User: The target is conserved oligomeric Golgi complex subunit 5 from Heligmosomoides polygyrus: LADYIIQLFLLNATLLRPLTDAIRRQLRADFNSLLDAVDTKLSPSEKYQDRDKLLSVFSIGQEGSTDVHDAQLPAWVYVHILIADSPSSLVSPNASVEWTVEQYVKWCCEHSDLEIISFLSGLMTSYTTSVINRHETQYVPHYPTIMELVKKATAGSTT

The starting design is a 63-residue minibinder: SKEEELKEYGKKQIKQYRELFEEELKKQEDLDEEEIEKAEEVNEISKKILERLFEIKIEELKQ

Modelled complex:
Amino acid sequence: LADYIIQLFLLNATLLRPLTDAIRRQLRADFNSLLDAVDTKLSPSEKYQDRDKLLSVFSIGQEGSTDVHDAQLPAWVYVHILIADSPSSLVSPNASVEWTVEQYVKWCCEHSDLEIISFLSGLMTSYTTSVINRHETQYVPHYPTIMELVKKATAGSTT
Amino acid sequence: SKEEELKEYGKKQIKQYRELFEEELKKQEDLDEEEIEKAEEVNEISKKILERLFEIKIEELKQ
């Protein structure tokens, strides 16, 4: 239950765009409060134990952030944040298939972490093709980081 | 208006969050009444957190 609640919060919180400094600060404080509530009122998560690493999720994409590879959270969490911090030319995951956010959230709840990151890989392929077809010279700033996360998560799935 | 759209979006997302939370809670094995009540307290905390986030987004929209 604890793991589900943590992931459900992060799923809903990281689809908010644009990701401003005010929102990042509020999300960090709120996530810390949620983690406290989970630890004291429910059984603590066996999967999500390192508080500092968990809270660092909301620093991803900022200059000086180092902890993408040290993170305990599923790759799709970080990709969602990086998309939310990107210009609108990189569309939100739900918009890429003409779904409401509500439909996308429900779909994510019904699918595995690998299925979600595979969907996001397809989104990034479509974005890449769109940039090429429009003869644009630049990708969104987070493009290399997003592509690295997607490639590692899909290559790391052996079982 | 965009403010009204954002408010409606927030209401739908919070409602869905609580419904999904309740569905997962029902799947849990052998929870007693105290454990259910504590889980509902966490659900309420999550609701308040999301409401505050949408309030911030609405204030950002006004600027």

Where does it sit?

Model: Its two helices cover a mostly helical site. Helix 1 meets target Ile5, Leu8, Asn12, Val101 and Glu102, while helix 2 runs from target Lys41 past Phe9 to Ile23 and Thr20. All structures and outcomes here are computed for this interface, not measured.

User: With that design as the parent, how does K12V/R52S/E60R alter recognition of the target?

Model: Recognition is predicted to worsen. Val12 rests against target Glu102, but Ser52 gives up target Gln26, and Arg60 loses the hydrogen bond from Glu60 to target Thr20. The losses on helix 2 may outweigh the new contact.

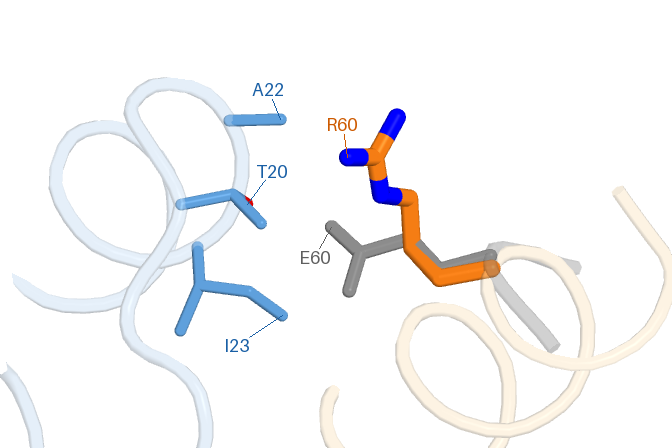
E60R beside target Thr20, Ala22 and Ile23, with the old side chain gray, the new one orange and target residues blue. Only one of the repeated predictions is pictured each time, with dashes for its possible hydrogen bonds; some don't hold up in repeat predictions, and the text doesn't count them.

User: In what direction, if any, would Y17W/F21R/E24R/S46F move binding?

Model: Sharply downward, by prediction. The variant cannot be placed reliably, so its contacts are unknown. In the parent, Phe21 lies on target Ile5, a nonpolar partner that may suit arginine poorly.

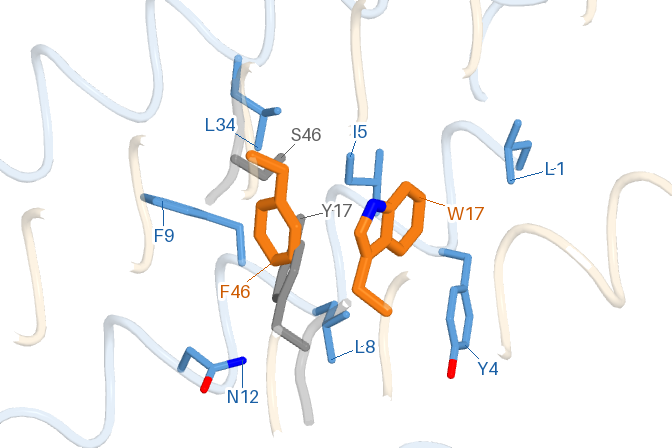
Y17W and S46F near target Leu8, Phe9, Asn12 and Leu34.

User: Would Q13K/S46M/K57D/E60K be preferred over the parent?

Model: No, the parent is expected to bind better. The variant's position on the target is uncertain. It replaces Gln13, Lys57 and Glu60, which hydrogen-bond to target Asn12, the Pro18 backbone and Thr20, so disrupted polar pairing is a possible cause.

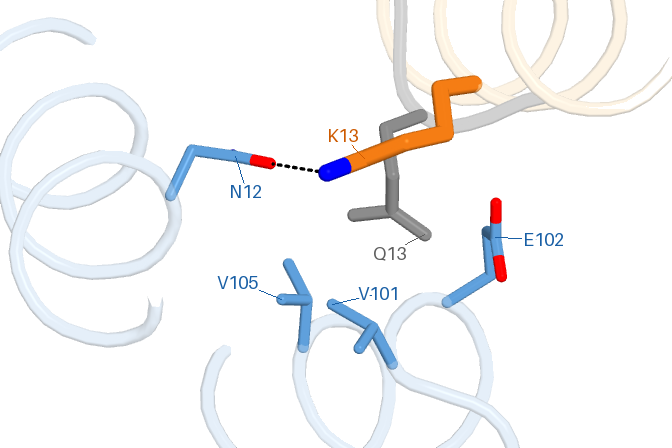
Q13K with target Asn12, Val101, Glu102 and Val105.

User: What does F21Y/E24D/K38E do to recognition?

Model: Predicted recognition becomes much worse. The original side chains touch target Ile5, Tyr4 and Lys41, respectively. An added hydroxyl, a shorter acid or a reversed charge could disturb that fit, but there is no dependable structure to tell which.

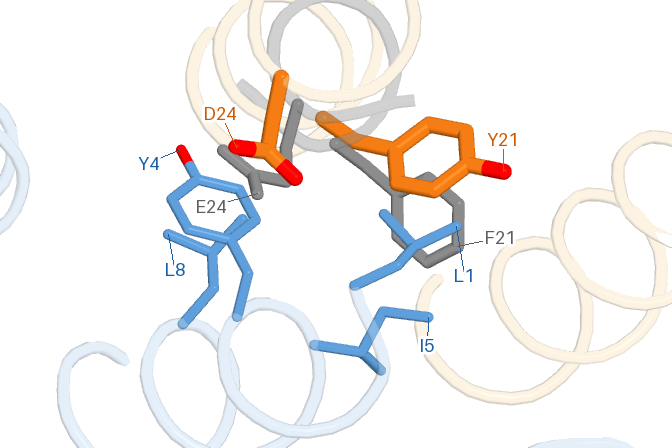
F21Y and E24D near target Leu1, Tyr4, Ile5 and Leu8.

User: Which way does Y17T/E24L/A39P/L53I move binding?

Model: Steeply downward in the predictions, with no trustworthy placement. Pro39 may distort helix 2, since proline lacks a backbone NH, and Ile53 may not reproduce the fit of Leu53 against target Gln26 and Leu27.

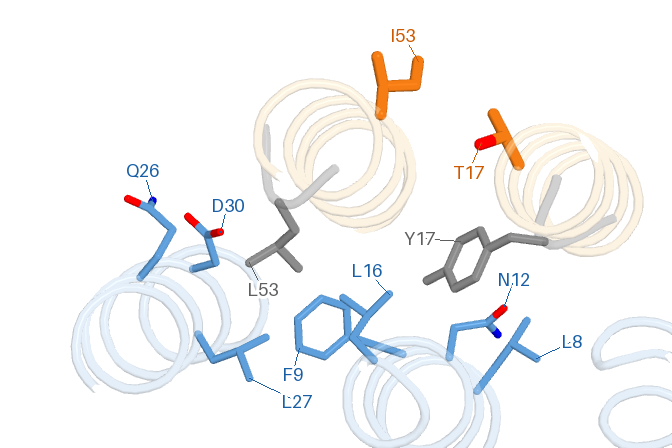
L53I and Y17T, with the variant laid onto the parent's pose, near target Phe9, Asn12, Gln26 and Leu27.

User: Is Q16V/K38R/E41N favored over the parent?

Model: No, the parent has better computed binding. Arg38 gains a hydrogen bond to the backbone of target Lys41, but neutral Asn41 loses the salt bridge to that lysine. Val16 keeps its packing yet cannot hydrogen-bond to the backbone of target Glu102. These polar losses plausibly dominate.

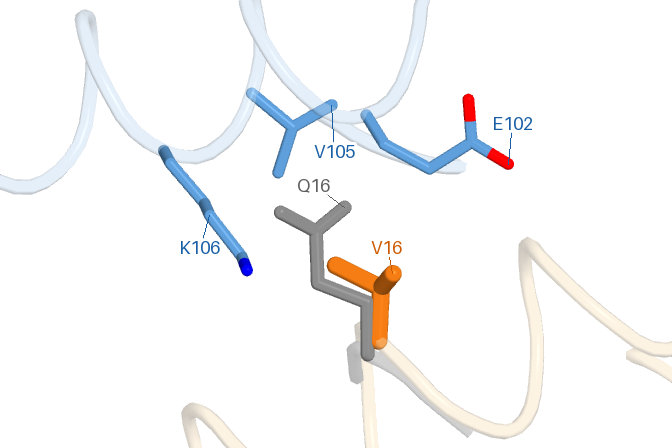
Q16V beside target Glu102, Val105 and Lys106.

User: How does Q13S/L25N/K38E/E60D affect recognition?

Model: It is predicted to worsen. Ser13 and Asp60 lose the hydrogen bonds to target Asn12 and Thr20, and Glu38 only grazes target Lys41. Asp60 keeps the original charge, which suggests that the bond there depends on reach.

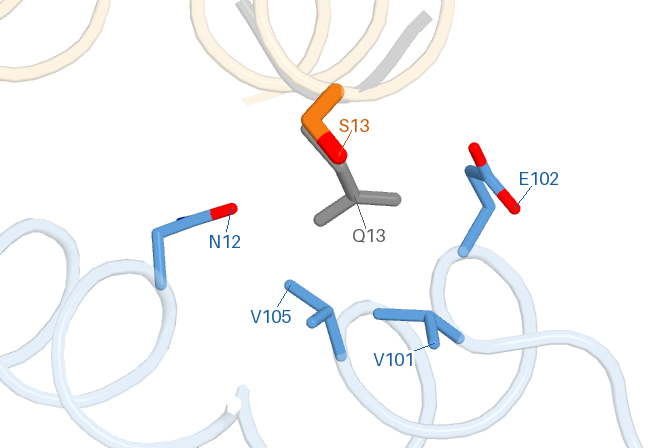
Q13S with target Asn12, Val101 and Glu102.

User: Where does Y17S/I49G take binding?

Model: Upward, by prediction, and this variant becomes the parent. Tyr17 lies against target Leu8, Phe9 and Asn12, whereas Ser17 hydrogen-bonds to that asparagine. Gly49 largely relinquishes target Phe9 and Asp30. Meanwhile binder Ile45, Ser46 and Leu50 gain packing on target Ser33, Leu34 and Asn12. Less bulk may let helix 2 settle closer, though neither replacement can be credited alone.

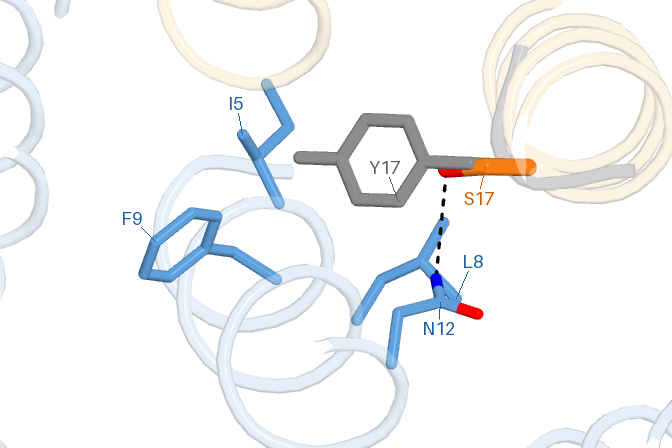
Y17S near target Ile5, Leu8, Phe9 and Asn12.

User: Would E24M/E41Q/V42F/G49L be preferred over this new parent?

Model: No, the parent is expected to bind far better. Met24 still touches target Tyr4, while Gln41 trades the salt bridge with target Lys41 for a hydrogen bond. Phe42 reaches target Val38 but leaves Lys41, and Leu49 meets target Phe9, Asp30 and Leu34. Binder Ile45 and Ser46 lose their recent gains, so the added bulk may prop the helix away.

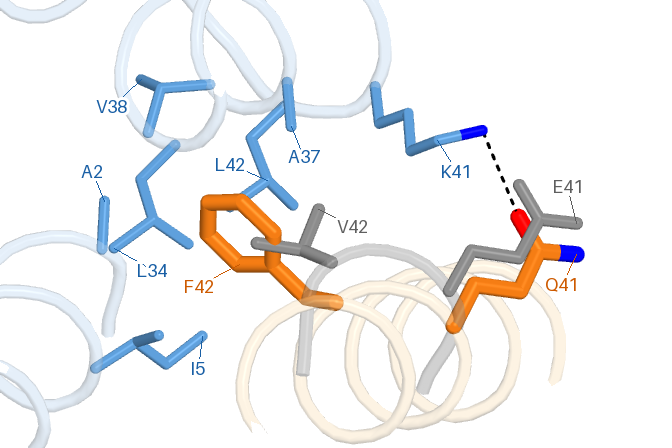
V42F and E41Q among target Ile5, Ala37, Val38, Lys41 and Leu42.

User: How does V42I/L50H change recognition?

Model: Modelled recognition worsens. Ile42 keeps valine's partners and adds target Val38, but His50 loses leucine's contact with target Ala13. Binder Ile45 and Ser46 again lose packing. Either extra size at 42 or polarity at 50 could be responsible.

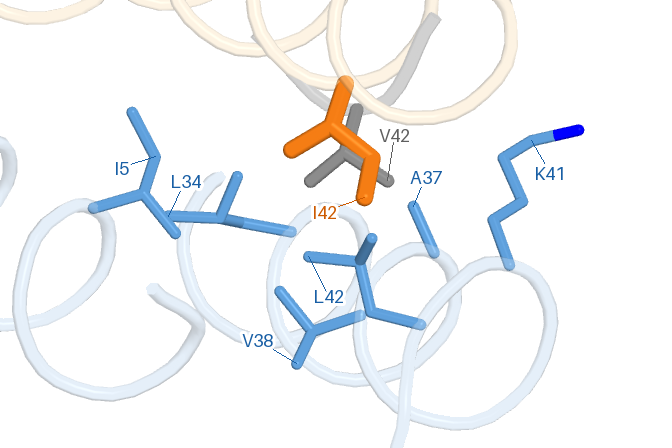
V42I among target Ile5, Ala37, Val38, Lys41 and Leu42.

User: In what direction does Y9E/K12R/N43F/K57R shift binding?

Model: Strongly upward in the predictions, so all four replacements carry forward. Arg12 adds a salt bridge to target Glu102, which Lys12 only rests against. Glu9 retains target Val101, and Phe43 brushes target Ile5. Arg57 keeps target Leu16 but loses Ile23 and the Pro18 backbone bond. The salt bridge is a plausible contributor, as is new packing by binder Leu20, Leu25 and Leu53.

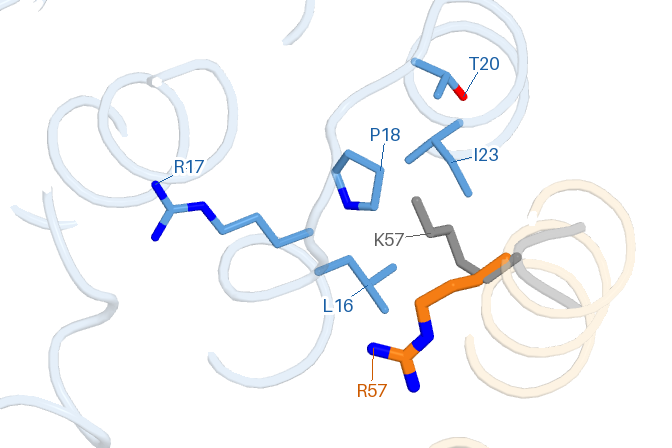
K57R beside target Leu16, Arg17, Pro18 and Ile23.

User: Is A39E/I56A preferable to that parent?

Model: No, predicted binding is better for the parent. Glu39 draws closer to target Leu1 and Leu42, but Ala56 hardly reaches target Ile23 and Gln26, which isoleucine covers. Binder Glu60 also loses its hydrogen bond to target Thr20, suggesting a loosened helix end.

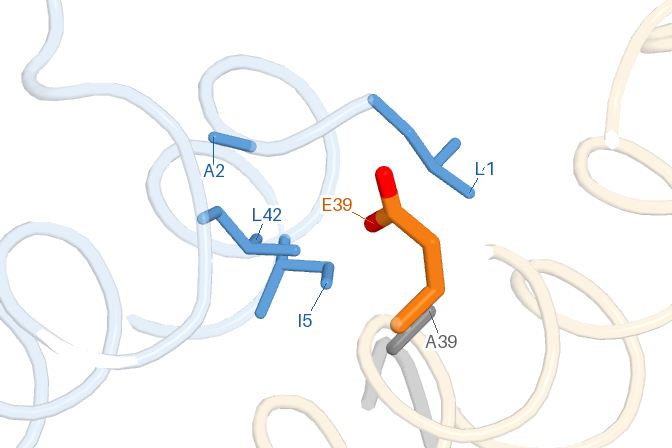
A39E near target Leu1, Ala2, Ile5 and Leu42.

User: What happens to recognition with E9Y/Q13L?

Model: It is predicted to worsen greatly. Both positions still touch target Val101, and Leu13 adds target Glu102, but leucine cannot form glutamine's hydrogen bond to target Asn12. That loss may matter, although the return to Tyr9 could share the blame.

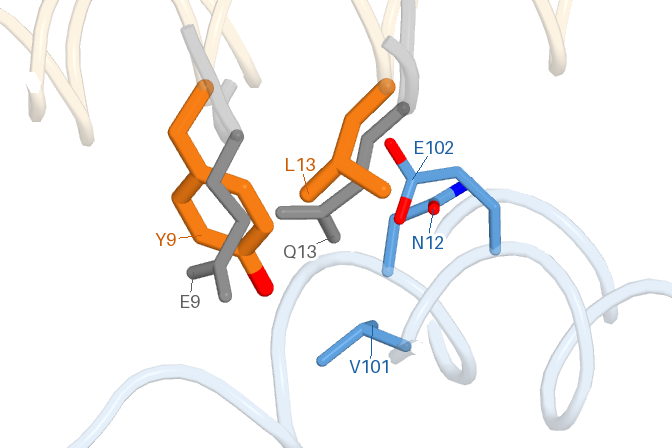
Q13L and E9Y with target Asn12, Val101 and Glu102.

User: Which way would Q28Y/K38L/K47M move binding?

Model: Upward, as computed, making this variant the parent. In the binder's loop, Tyr28 keeps the contact with target Leu1 and adds a hydrogen bond to its backbone. Leu38 lies against target Lys41 as Lys38 does, presumably without the like-charge repulsion. Position 47 makes no consistent contact before or after. Binder Ser17 also regains its bond to target Asn12.

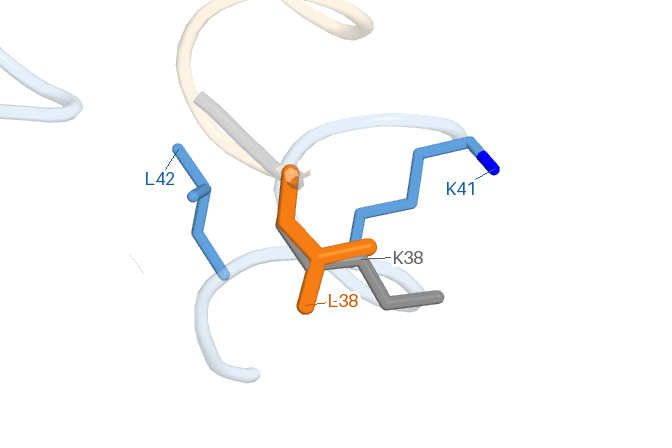
K38L beside target Lys41 and Leu42.

User: Would S46D/R57A/E60P be chosen over the parent?

Model: No, the parent is expected to bind much better. Asp46 hydrogen-bonds to the backbone of target Phe9 but leaves Leu34, and its charge may be costly among nonpolar neighbors. Ala57 still touches target Leu16, while Pro60 loses target Thr20 altogether.

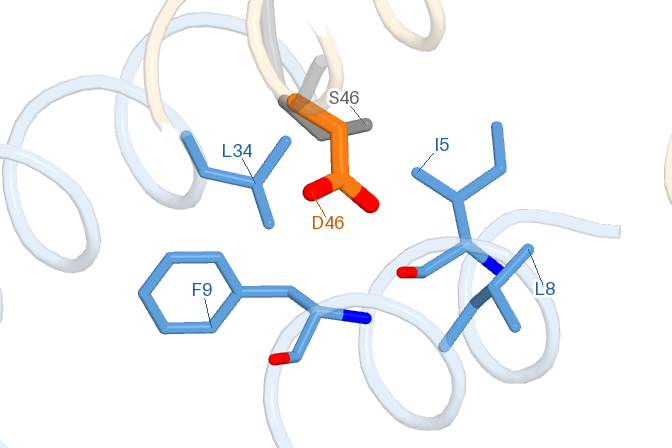
S46D near target Ile5, Leu8, Phe9 and Leu34.

User: How does Q16E/L50H/F54V/I56N alter recognition?

Model: Predicted recognition falls sharply. Glu16 lacks the donor for the bond to the backbone of target Glu102. His50 exchanges target Phe9 and Ala13 for Leu16, which Val54 no longer reaches. Asn56 hydrogen-bonds to target Gln26 but abandons Ile23. The new polar contact probably cannot repay so much lost hydrophobic packing.

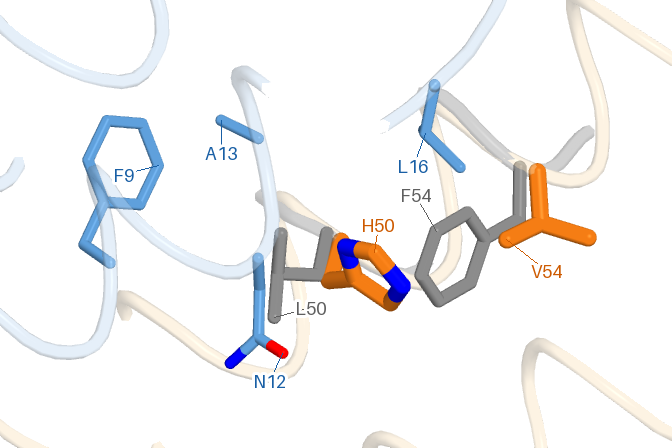
L50H and F54V with target Phe9, Asn12, Ala13 and Leu16.

User: Where would Q13K/R57V move binding?

Model: Far downward, by prediction. Lys13 still hydrogen-bonds to target Asn12, now through the backbone, and Val57 shifts from target Leu16 to Ile23. Binder Glu9, Leu20 and Leu50 lose target Val101, Lys106 and Phe9, respectively. The local changes alone do not readily explain so large a drop.

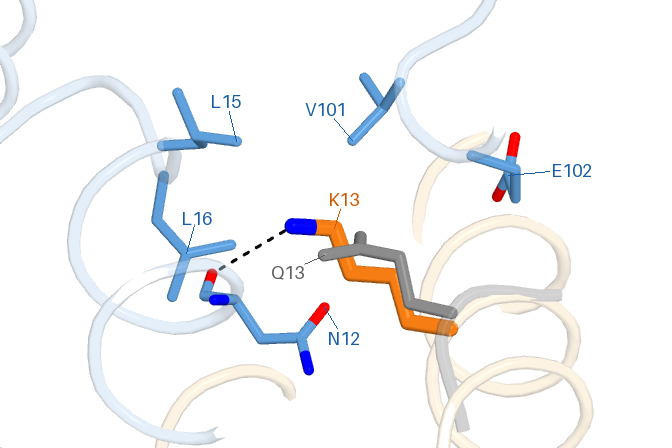
Q13K near target Asn12, Leu15, Leu16 and Val101.

User: Is V42T/F43N/R52K favored over the parent?

Model: No, the parent's modelled binding is far better. Thr42 brings a hydroxyl into a largely nonpolar pocket and loses target Lys41. Lys52 keeps target Gln26 but not arginine's salt bridge to target Asp30. Either could hurt, and Asn43 cannot be excluded, although it skims target Ile5 and Leu8 just as phenylalanine does.

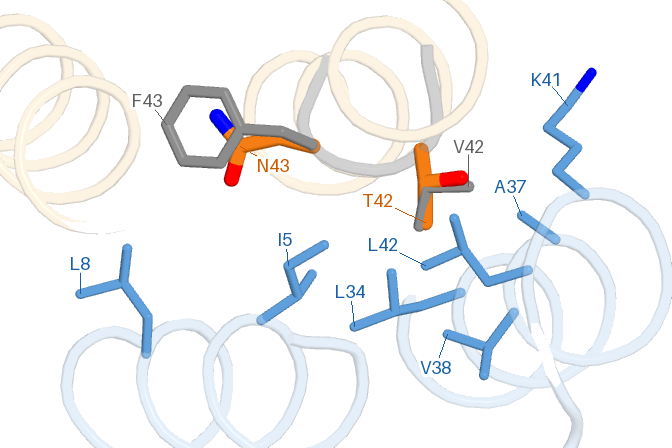
V42T and F43N among target Ile5, Leu8, Ala37, Val38 and Lys41.

User: Which design is best overall?

Model: The one carrying Y9E/K12R/Y17S/Q28Y/K38L/N43F/K47M/I49G/K57R. It is predicted to bind far better than the start, and its interface is modelled with confidence.

Its sequence is: SKEEELKEEGKRQIKQSRELFEEELKKYEDLDEEEIELAEEVFEISMKGLERLFEIRIEELKQ

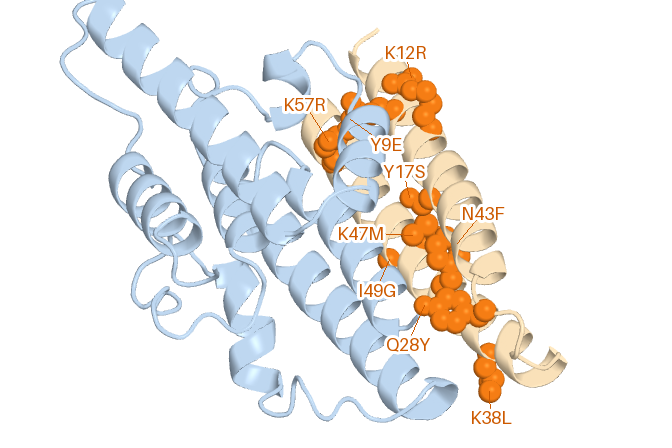
The whole final complex, with the target pale blue, the binder pale orange and side chains that differ from the start as orange spheres.

User: What does this target want from a binder?

Model: The predictions favor a close hydrophobic fit supported by well-placed polar groups, though every variant combines replacements, so individual preferences are inferences. Compact Val42 suits the pocket around target Ile5, Ala37 and Leu42. Nonpolar Leu20 and Phe21 cover target Leu8 and Ile5, while binder Leu50, Leu53, Phe54 and Ile56 cover target Phe9, Ala13, Leu16 and Ile23. Small side chains at binder positions 17, 46 and 49 appear to allow a close approach.

For hydrogen bonds, they favor Gln13 and Ser17 at target Asn12, Gln16 and Tyr28 at the backbones of target Glu102 and Leu1, and Glu60 at target Thr20. Binder Arg12, Glu41 and Arg52 supply opposite charges for target Glu102, Lys41 and Asp30.

They argue against bulk at binder positions 42 and 49, polar side chains at 42, 50 and 56, charge at 21 and 46, proline in helix 2, and replacements that sacrifice the reach or hydrogen bonding of Gln13, Gln16 and Glu60.